Mutating a nanobody against Alba

The target was the DNA/RNA-binding protein Alba from Thermoprotei.

Target sequence: MSMEESRITIGNKPILDYIVSIAILFNQGVKRIVIRGKGDNISKAVAVYNAIKERMGDAVKLSDVRIGSENRKGKLTSFIEIVIERIM

Starting nanobody, numbered sequentially along the chain: EVQLVESGGGLVQAGGSLRLFCAASGFTLSDYHVAWLRQAPGKRREWVALISRDGSTYYADSVKDRFTISRDNAKNTVSLQMNSLKPEDTAIYFCARISGSLDVLWGQGTQVTVSS

Predicted complex (target, then binder):
Amino acid sequence: MSMEESRITIGNKPILDYIVSIAILFNQGVKRIVIRGKGDNISKAVAVYNAIKERMGDAVKLSDVRIGSENRKGKLTSFIEIVIERIM
Amino acid sequence: EVQLVESGGGLVQAGGSLRLFCAASGFTLSDYHVAWLRQAPGKRREWVALISRDGSTYYADSVKDRFTISRDNAKNTVSLQMNSLKPEDTAIYFCARISGSLDVLWGQGTQVTVSS
């Protein structure tokens, strides 16, 4: 069976909280993590990814980026999903 | 050679306090981010508190204002002061060293049990 995927939704916590959480998930055996940011948190989701890549280098791979909008009750909210995988 | 050892766990009544210690050997602890995590039966380890290399501290909402993480560079230790303990704080508590490249080293854990 392939390894689990885990989702991190970016909110108002500090960036360090998210990158430590991601490091712990990878260490516990999660292979794929989706970093999700909506609306005002899109830029922060990218910042979390940049911080992860800066620190982990070749030990992490960017495998996909998804962008779009959700329509809830006639209100469009933009999102990004950044998919990363542990290489080693 | 290189290891982390947690101590200070035990049984305590709700409302009480405990202080956990994380001692490092084989490396200088202040060169790393250090976190306390906990694992209750049947649950994944959850992040509790973090002290960064620069000394900044961060806490999970569930423990904010009750727990305090601190570092003693002379003793090469990190500690977690836990006040106003609740039964839901019952868990095995782990110390983790996180490098700048996000490599993680764990201790073996220390049990904290809070009776109602």

All structures and binding outcomes described here were computed, not measured.

1. The first candidate combined Tyr58→Arg in the binder's CDR2 with Asp103→Asn in CDR3, and predicted binding improved. Tyr58 had rested against the target's Pro14 and Leu16; arginine kept the Pro14 contact, gave up Leu16 and formed a salt bridge with Alba's Asp17. Residue 103 only grazed target Arg86 in either form. The new charge pair was the likelier cause, though neither mutation was tested alone. This candidate became the reference, the design to build on and compare against.

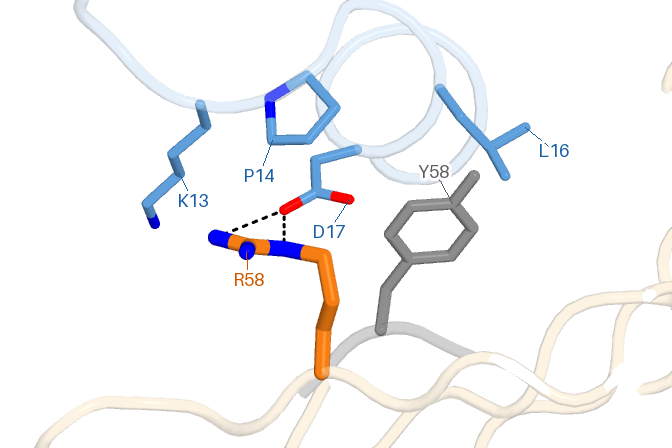
Tyr58→Arg beside target Pro14, Leu16 and Asp17, with the old side chain gray, the new one orange and target residues blue. The close-ups each come from a single predicted structure, whose polar contacts are dashed; some don't hold up in repeat predictions, and the text doesn't count them.

2. With Ser56→Ile in CDR2 and Gly100→Ser and Ser101→Gly in CDR3, the next candidate outperformed the reference in silico. Residue 56 never settled against Alba. Before and after, residue 100 brushed target Arg55, and residue 101 brushed Arg55 and Met56. Binder Leu102 lost its contact with target Ile19, so the contacts did not explain the gain. All three mutations were kept.

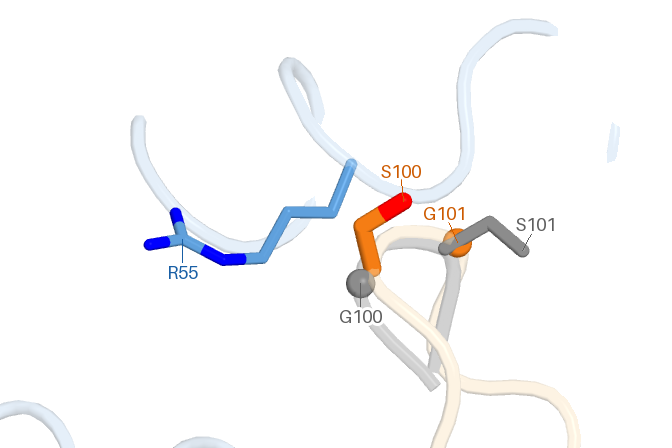
Gly100→Ser and Ser101→Gly near target Arg55.

3. Thr57→Leu in CDR2 together with Ser99→Asp in CDR3 improved predicted binding. Neither position had a lasting contact with Alba before or after, leaving the reason unclear. Both mutations passed into the reference.

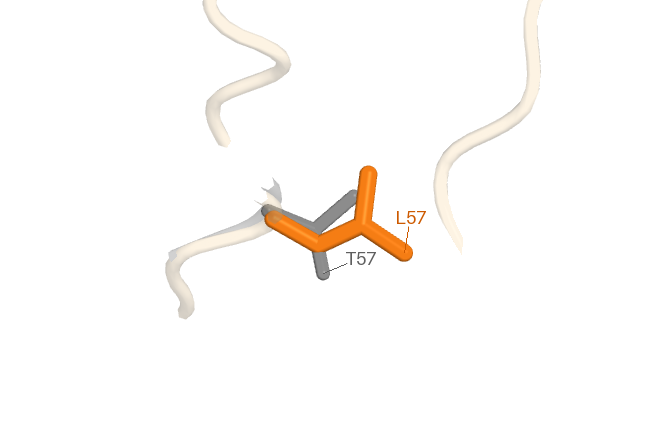
Thr57→Leu, with no target residue near enough to draw.

4. Arg58→Tyr and Gly101→Ser restored two starting residues, and predicted binding was greatly reduced. Tyrosine lay against target Pro14, Leu16 and Asp17 but, being uncharged, could not keep the salt bridge. The faint contacts of residue 101 stayed the same. Binder Val104 gained a contact with target Ile24, while in the framework Arg45 lost a backbone hydrogen bond to target Gln28 and Trp47 parted from target Val20 and Ile24. Both mutations were dropped.

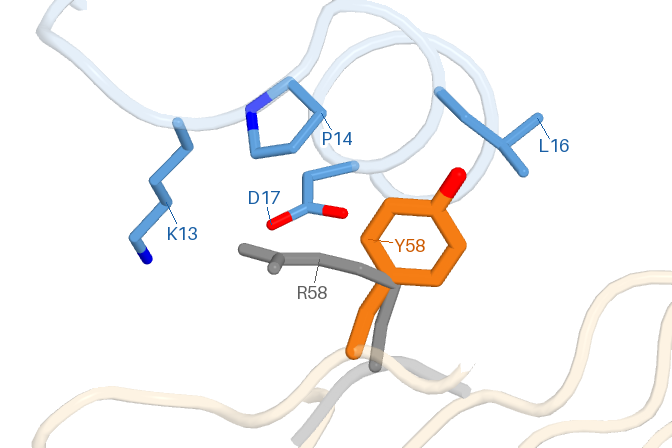
Arg58→Tyr beside target Pro14, Leu16 and Asp17.

5. A candidate carrying Arg58→Phe and Ser100→Gly underperformed by a wide margin in silico. The phenyl ring met target Pro14 and Leu16 but offered Asp17 no partner, and residue 100 still just grazed target Arg55. The same contacts of binder Arg45 and Trp47 disappeared. Suspicion fell on position 58, shared with the previous candidate, and the reference stood.

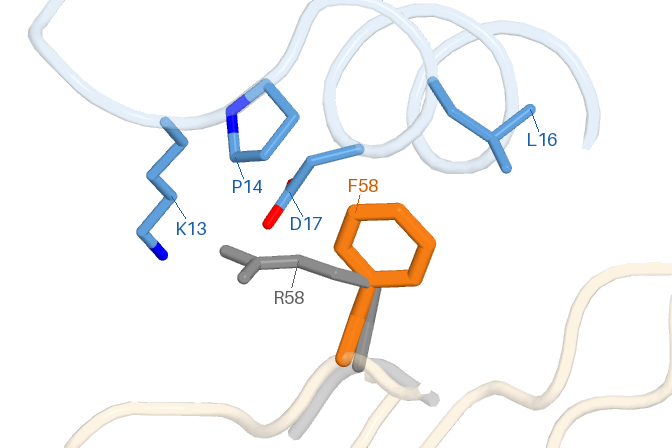
Arg58→Phe beside target Pro14, Leu16 and Asp17.

6. Arg58→Tyr alone sharply reduced predicted binding and was discarded. Tyrosine regained target Leu16 at the expense of the Asp17 salt bridge, and the same framework contacts vanished again. Replacing arginine was thus enough to cause a large loss, suggesting that a charge pair mattered more here than extra hydrophobic contact.

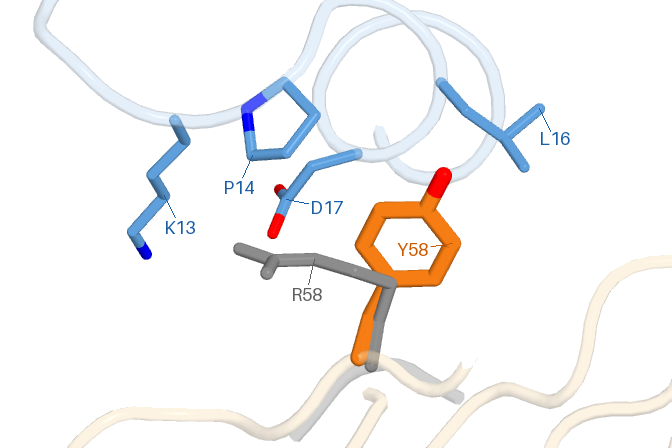
Arg58→Tyr with target Lys13, Pro14, Leu16 and Asp17.

7. The Ile98→Val candidate, altered in CDR3, underperformed in silico. Isoleucine had pressed against Val20 on a target helix; valine, one carbon smaller, only skimmed Val20 and Ala23. Binder Leu102 picked up target Ile52, but binder Arg45 and Trp47 lost the same contacts as before. The shorter side chain probably filled this hydrophobic spot less well, and Ile98 stayed.

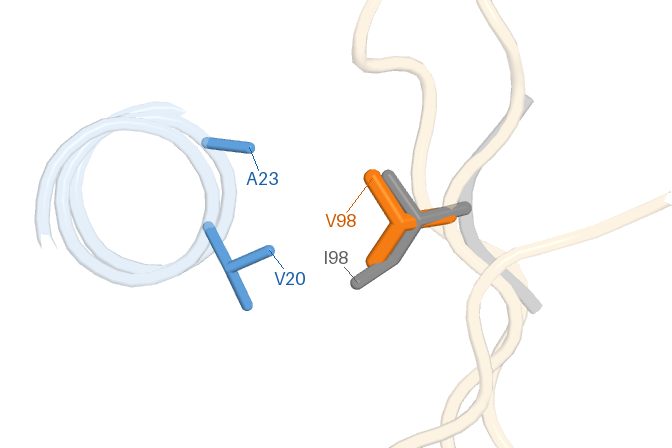
Ile98→Val near target Val20 and Ala23.

8. Leu50→Met in CDR2 left predicted binding essentially unchanged. Methionine covered target Leu16 and Val20 as leucine had, although binder Trp47 and Ile98 no longer rested on Val20. Either hydrophobic side chain seemed adequate for this patch, and the reference kept leucine.

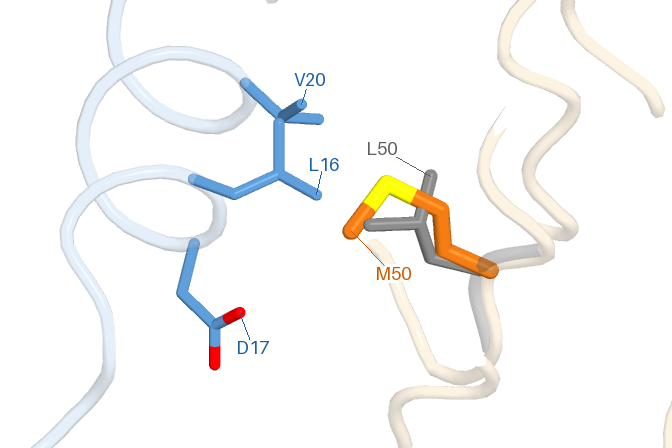
Leu50→Met near target Leu16, Asp17 and Val20.

9. When Ser100→Pro and Leu102→Trp were paired in CDR3, predicted binding was greatly reduced. Leucine had nestled against target Ala23, Arg55 and Met56; tryptophan exchanged Ala23 for Ile19. Residue 100 remained in slight contact with target Arg55. The bulky ring may have fitted poorly, or proline may have constrained the loop, but the effects could not be separated. Neither mutation was kept.

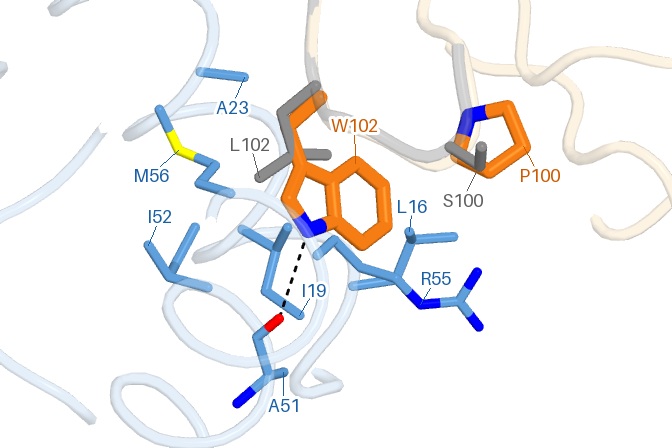
Ser100→Pro and Leu102→Trp with target residues including Ile19, Ala23, Arg55 and Met56.

10. Ser52→Thr in CDR2 gave a candidate that outperformed the reference in silico and replaced it. Both side chains made only glancing contact with target Leu16. Elsewhere, binder Leu102 gained a backbone hydrogen bond to target Asn27, while binder Trp106 lost its hydrogen bond to Asn27 and settled against Gln28. Binder His33 eased off target Leu16, and binder Arg58 packed less closely with its salt-bridge partner. The added methyl group may have acted indirectly, by shifting how the nanobody sat.

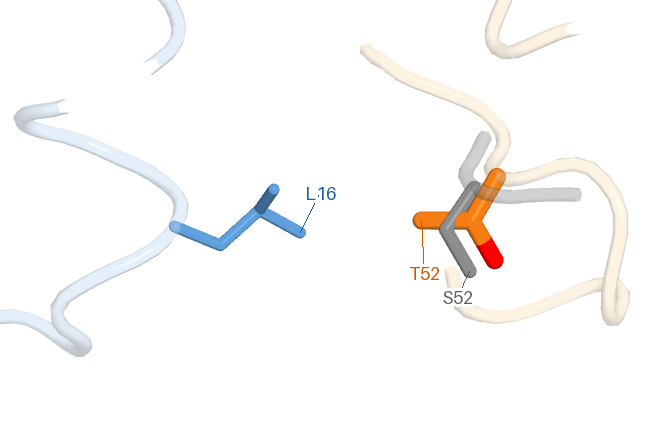
Ser52→Thr near target Leu16.

11. With His33→Asp in CDR1, predicted binding improved. Histidine had lightly touched target Leu16, whereas aspartate lightly touched target Arg55. Binder Asp99 and Ser100 gained backbone hydrogen bonds to that arginine, and binder Val104 took over from Trp47 against target Ile24. A nearby negative charge plausibly helped position Arg55 against CDR3, even without a salt bridge. Asp33 joined the reference.

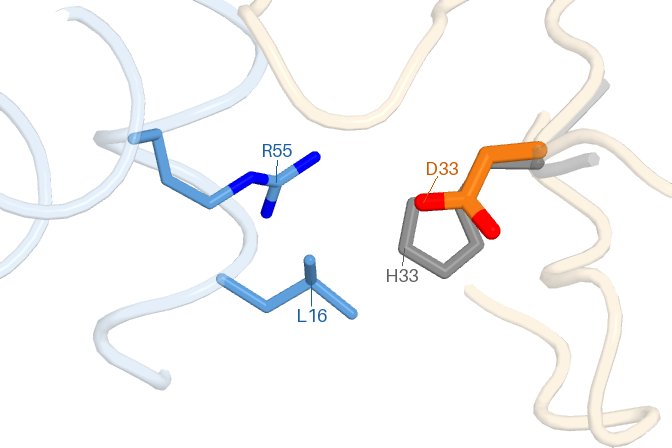
His33→Asp with target Leu16 and Arg55.

12. Arg58→Tyr, made on this updated reference, underperformed heavily in silico. Contact with target Pro14 and the Asp17 salt bridge gave way to packing against Leu16. Binder Arg44 lost contacts with target Ser2 and Val30, and binder Arg45 its bond to target Gln28. Binder Arg53 also approached the like-charged target Arg55. A restored hydrogen bond from binder Trp106 to target Asn27 apparently could not compensate, and Arg58 stayed.

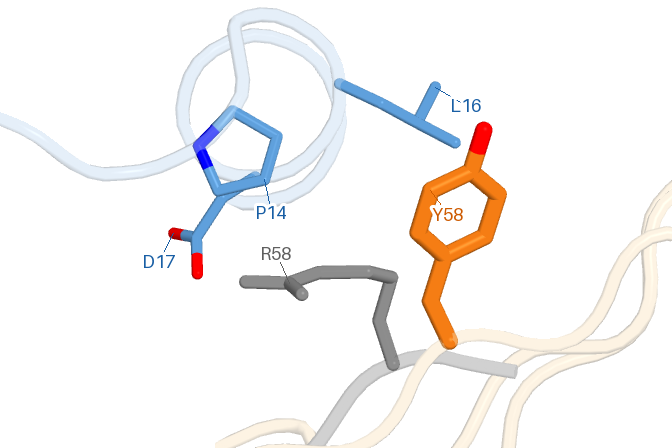
Arg58→Tyr near target Pro14, Leu16 and Asp17.

13. After Ser100→Thr, predicted binding was about the same. Both residues made a backbone hydrogen bond to target Arg55, which may explain why an extra side-chain methyl mattered little. Serine was retained.

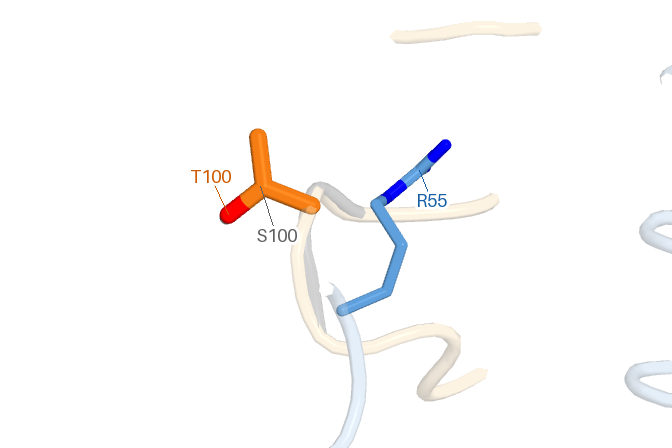
Ser100→Thr beside target Arg55.

14. Leu102→Thr strongly reduced predicted binding. Threonine still touched target Ala23, Arg55 and Met56 and kept the backbone bond to Asn27, but no longer reached Ile19. Binder Asp99 and Ser100 lost their bonds to target Arg55, and binder Val104 left target Ile24, although binder Arg45 gained packing with target Gln28. A small polar residue probably supported CDR3 poorly on this largely hydrophobic surface. The reference kept Leu102.

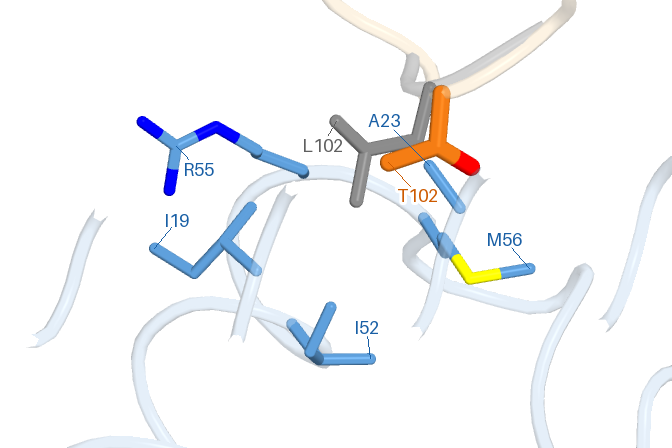
Leu102→Thr among target Ile19, Ala23, Ile52, Arg55 and Met56.

15. The Asn103→Arg candidate roughly matched the reference in silico and was not adopted. Asparagine's hydrogen bond to target Arg86 was replaced by a marginal contact with target Asn27, suggesting that this bond was dispensable.

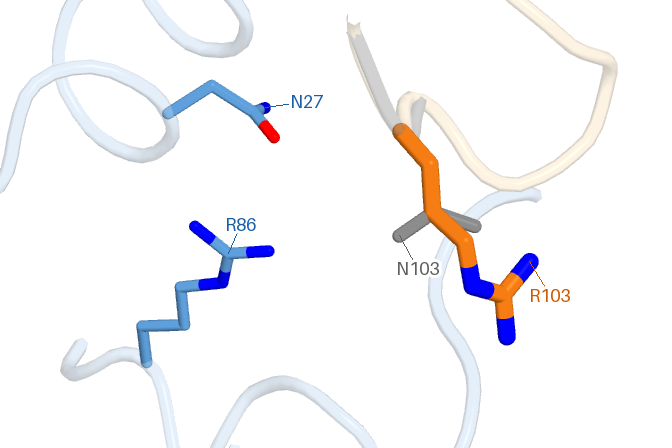
Asn103→Arg with target Asn27 and Arg86.

16. With Arg58→Asn, the candidate far underperformed the reference in silico and was set aside. Short, neutral asparagine only grazed target Pro14, Leu16 and Asp17, and binder Arg44 lost contacts with target Met1, Ser2 and Gln28. Binder Asp33 gained a salt bridge to target Arg55, and binder Trp106 a hydrogen bond to target Asn27, evidently without offsetting the loss. Polarity alone seemed no substitute for arginine's reach and charge.

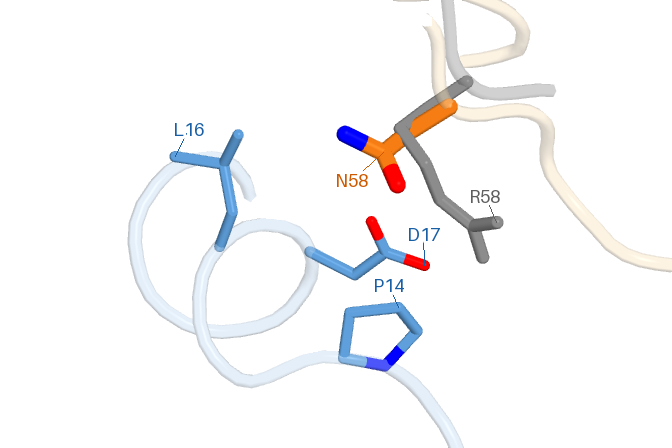
Arg58→Asn near target Pro14, Leu16 and Asp17.

The best design was candidate 11, with a confidently modelled interface and predicted binding much improved over the start. It carried His33→Asp, Ser52→Thr, Ser56→Ile, Thr57→Leu, Tyr58→Arg, Ser99→Asp, Gly100→Ser, Ser101→Gly and Asp103→Asn.

Final sequence: EVQLVESGGGLVQAGGSLRLFCAASGFTLSDYDVAWLRQAPGKRREWVALITRDGILRYADSVKDRFTISRDNAKNTVSLQMNSLKPEDTAIYFCARIDSGLNVLWGQGTQVTVSS

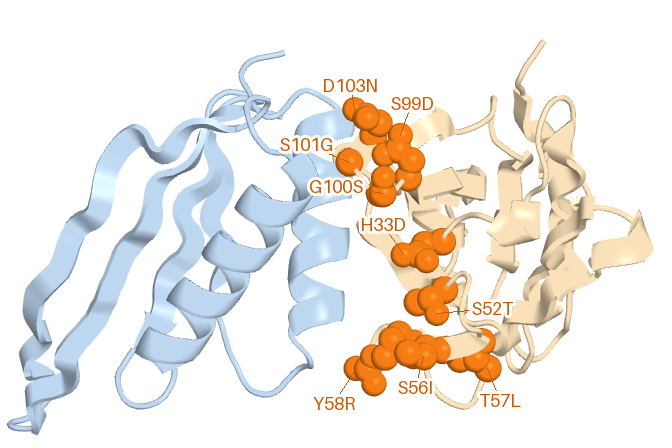
The final complex, with Alba pale blue, the nanobody pale orange and side chains that differ from the start as orange spheres.

Against Alba, the predictions favored a hydrophobic center flanked by complementary charges. On the binder, that meant arginine at 58 to pair with target Asp17, and aspartate at 33 near target Arg55, which made backbone hydrogen bonds with binder residues 99 and 100. Against the target's helices, they favored leucine at 102, isoleucine over valine at 98, and leucine or methionine at 50. Binder Leu37, Arg44, Arg45, Trp47, Val104 and Trp106 also carried the interface but were never varied. Threonine was preferred to serine at 52, while 100 tolerated threonine and 103 arginine. The changes to avoid, by these predictions, were aromatic or short neutral residues at 58, a small polar residue at 102, and Pro100 combined with Trp102.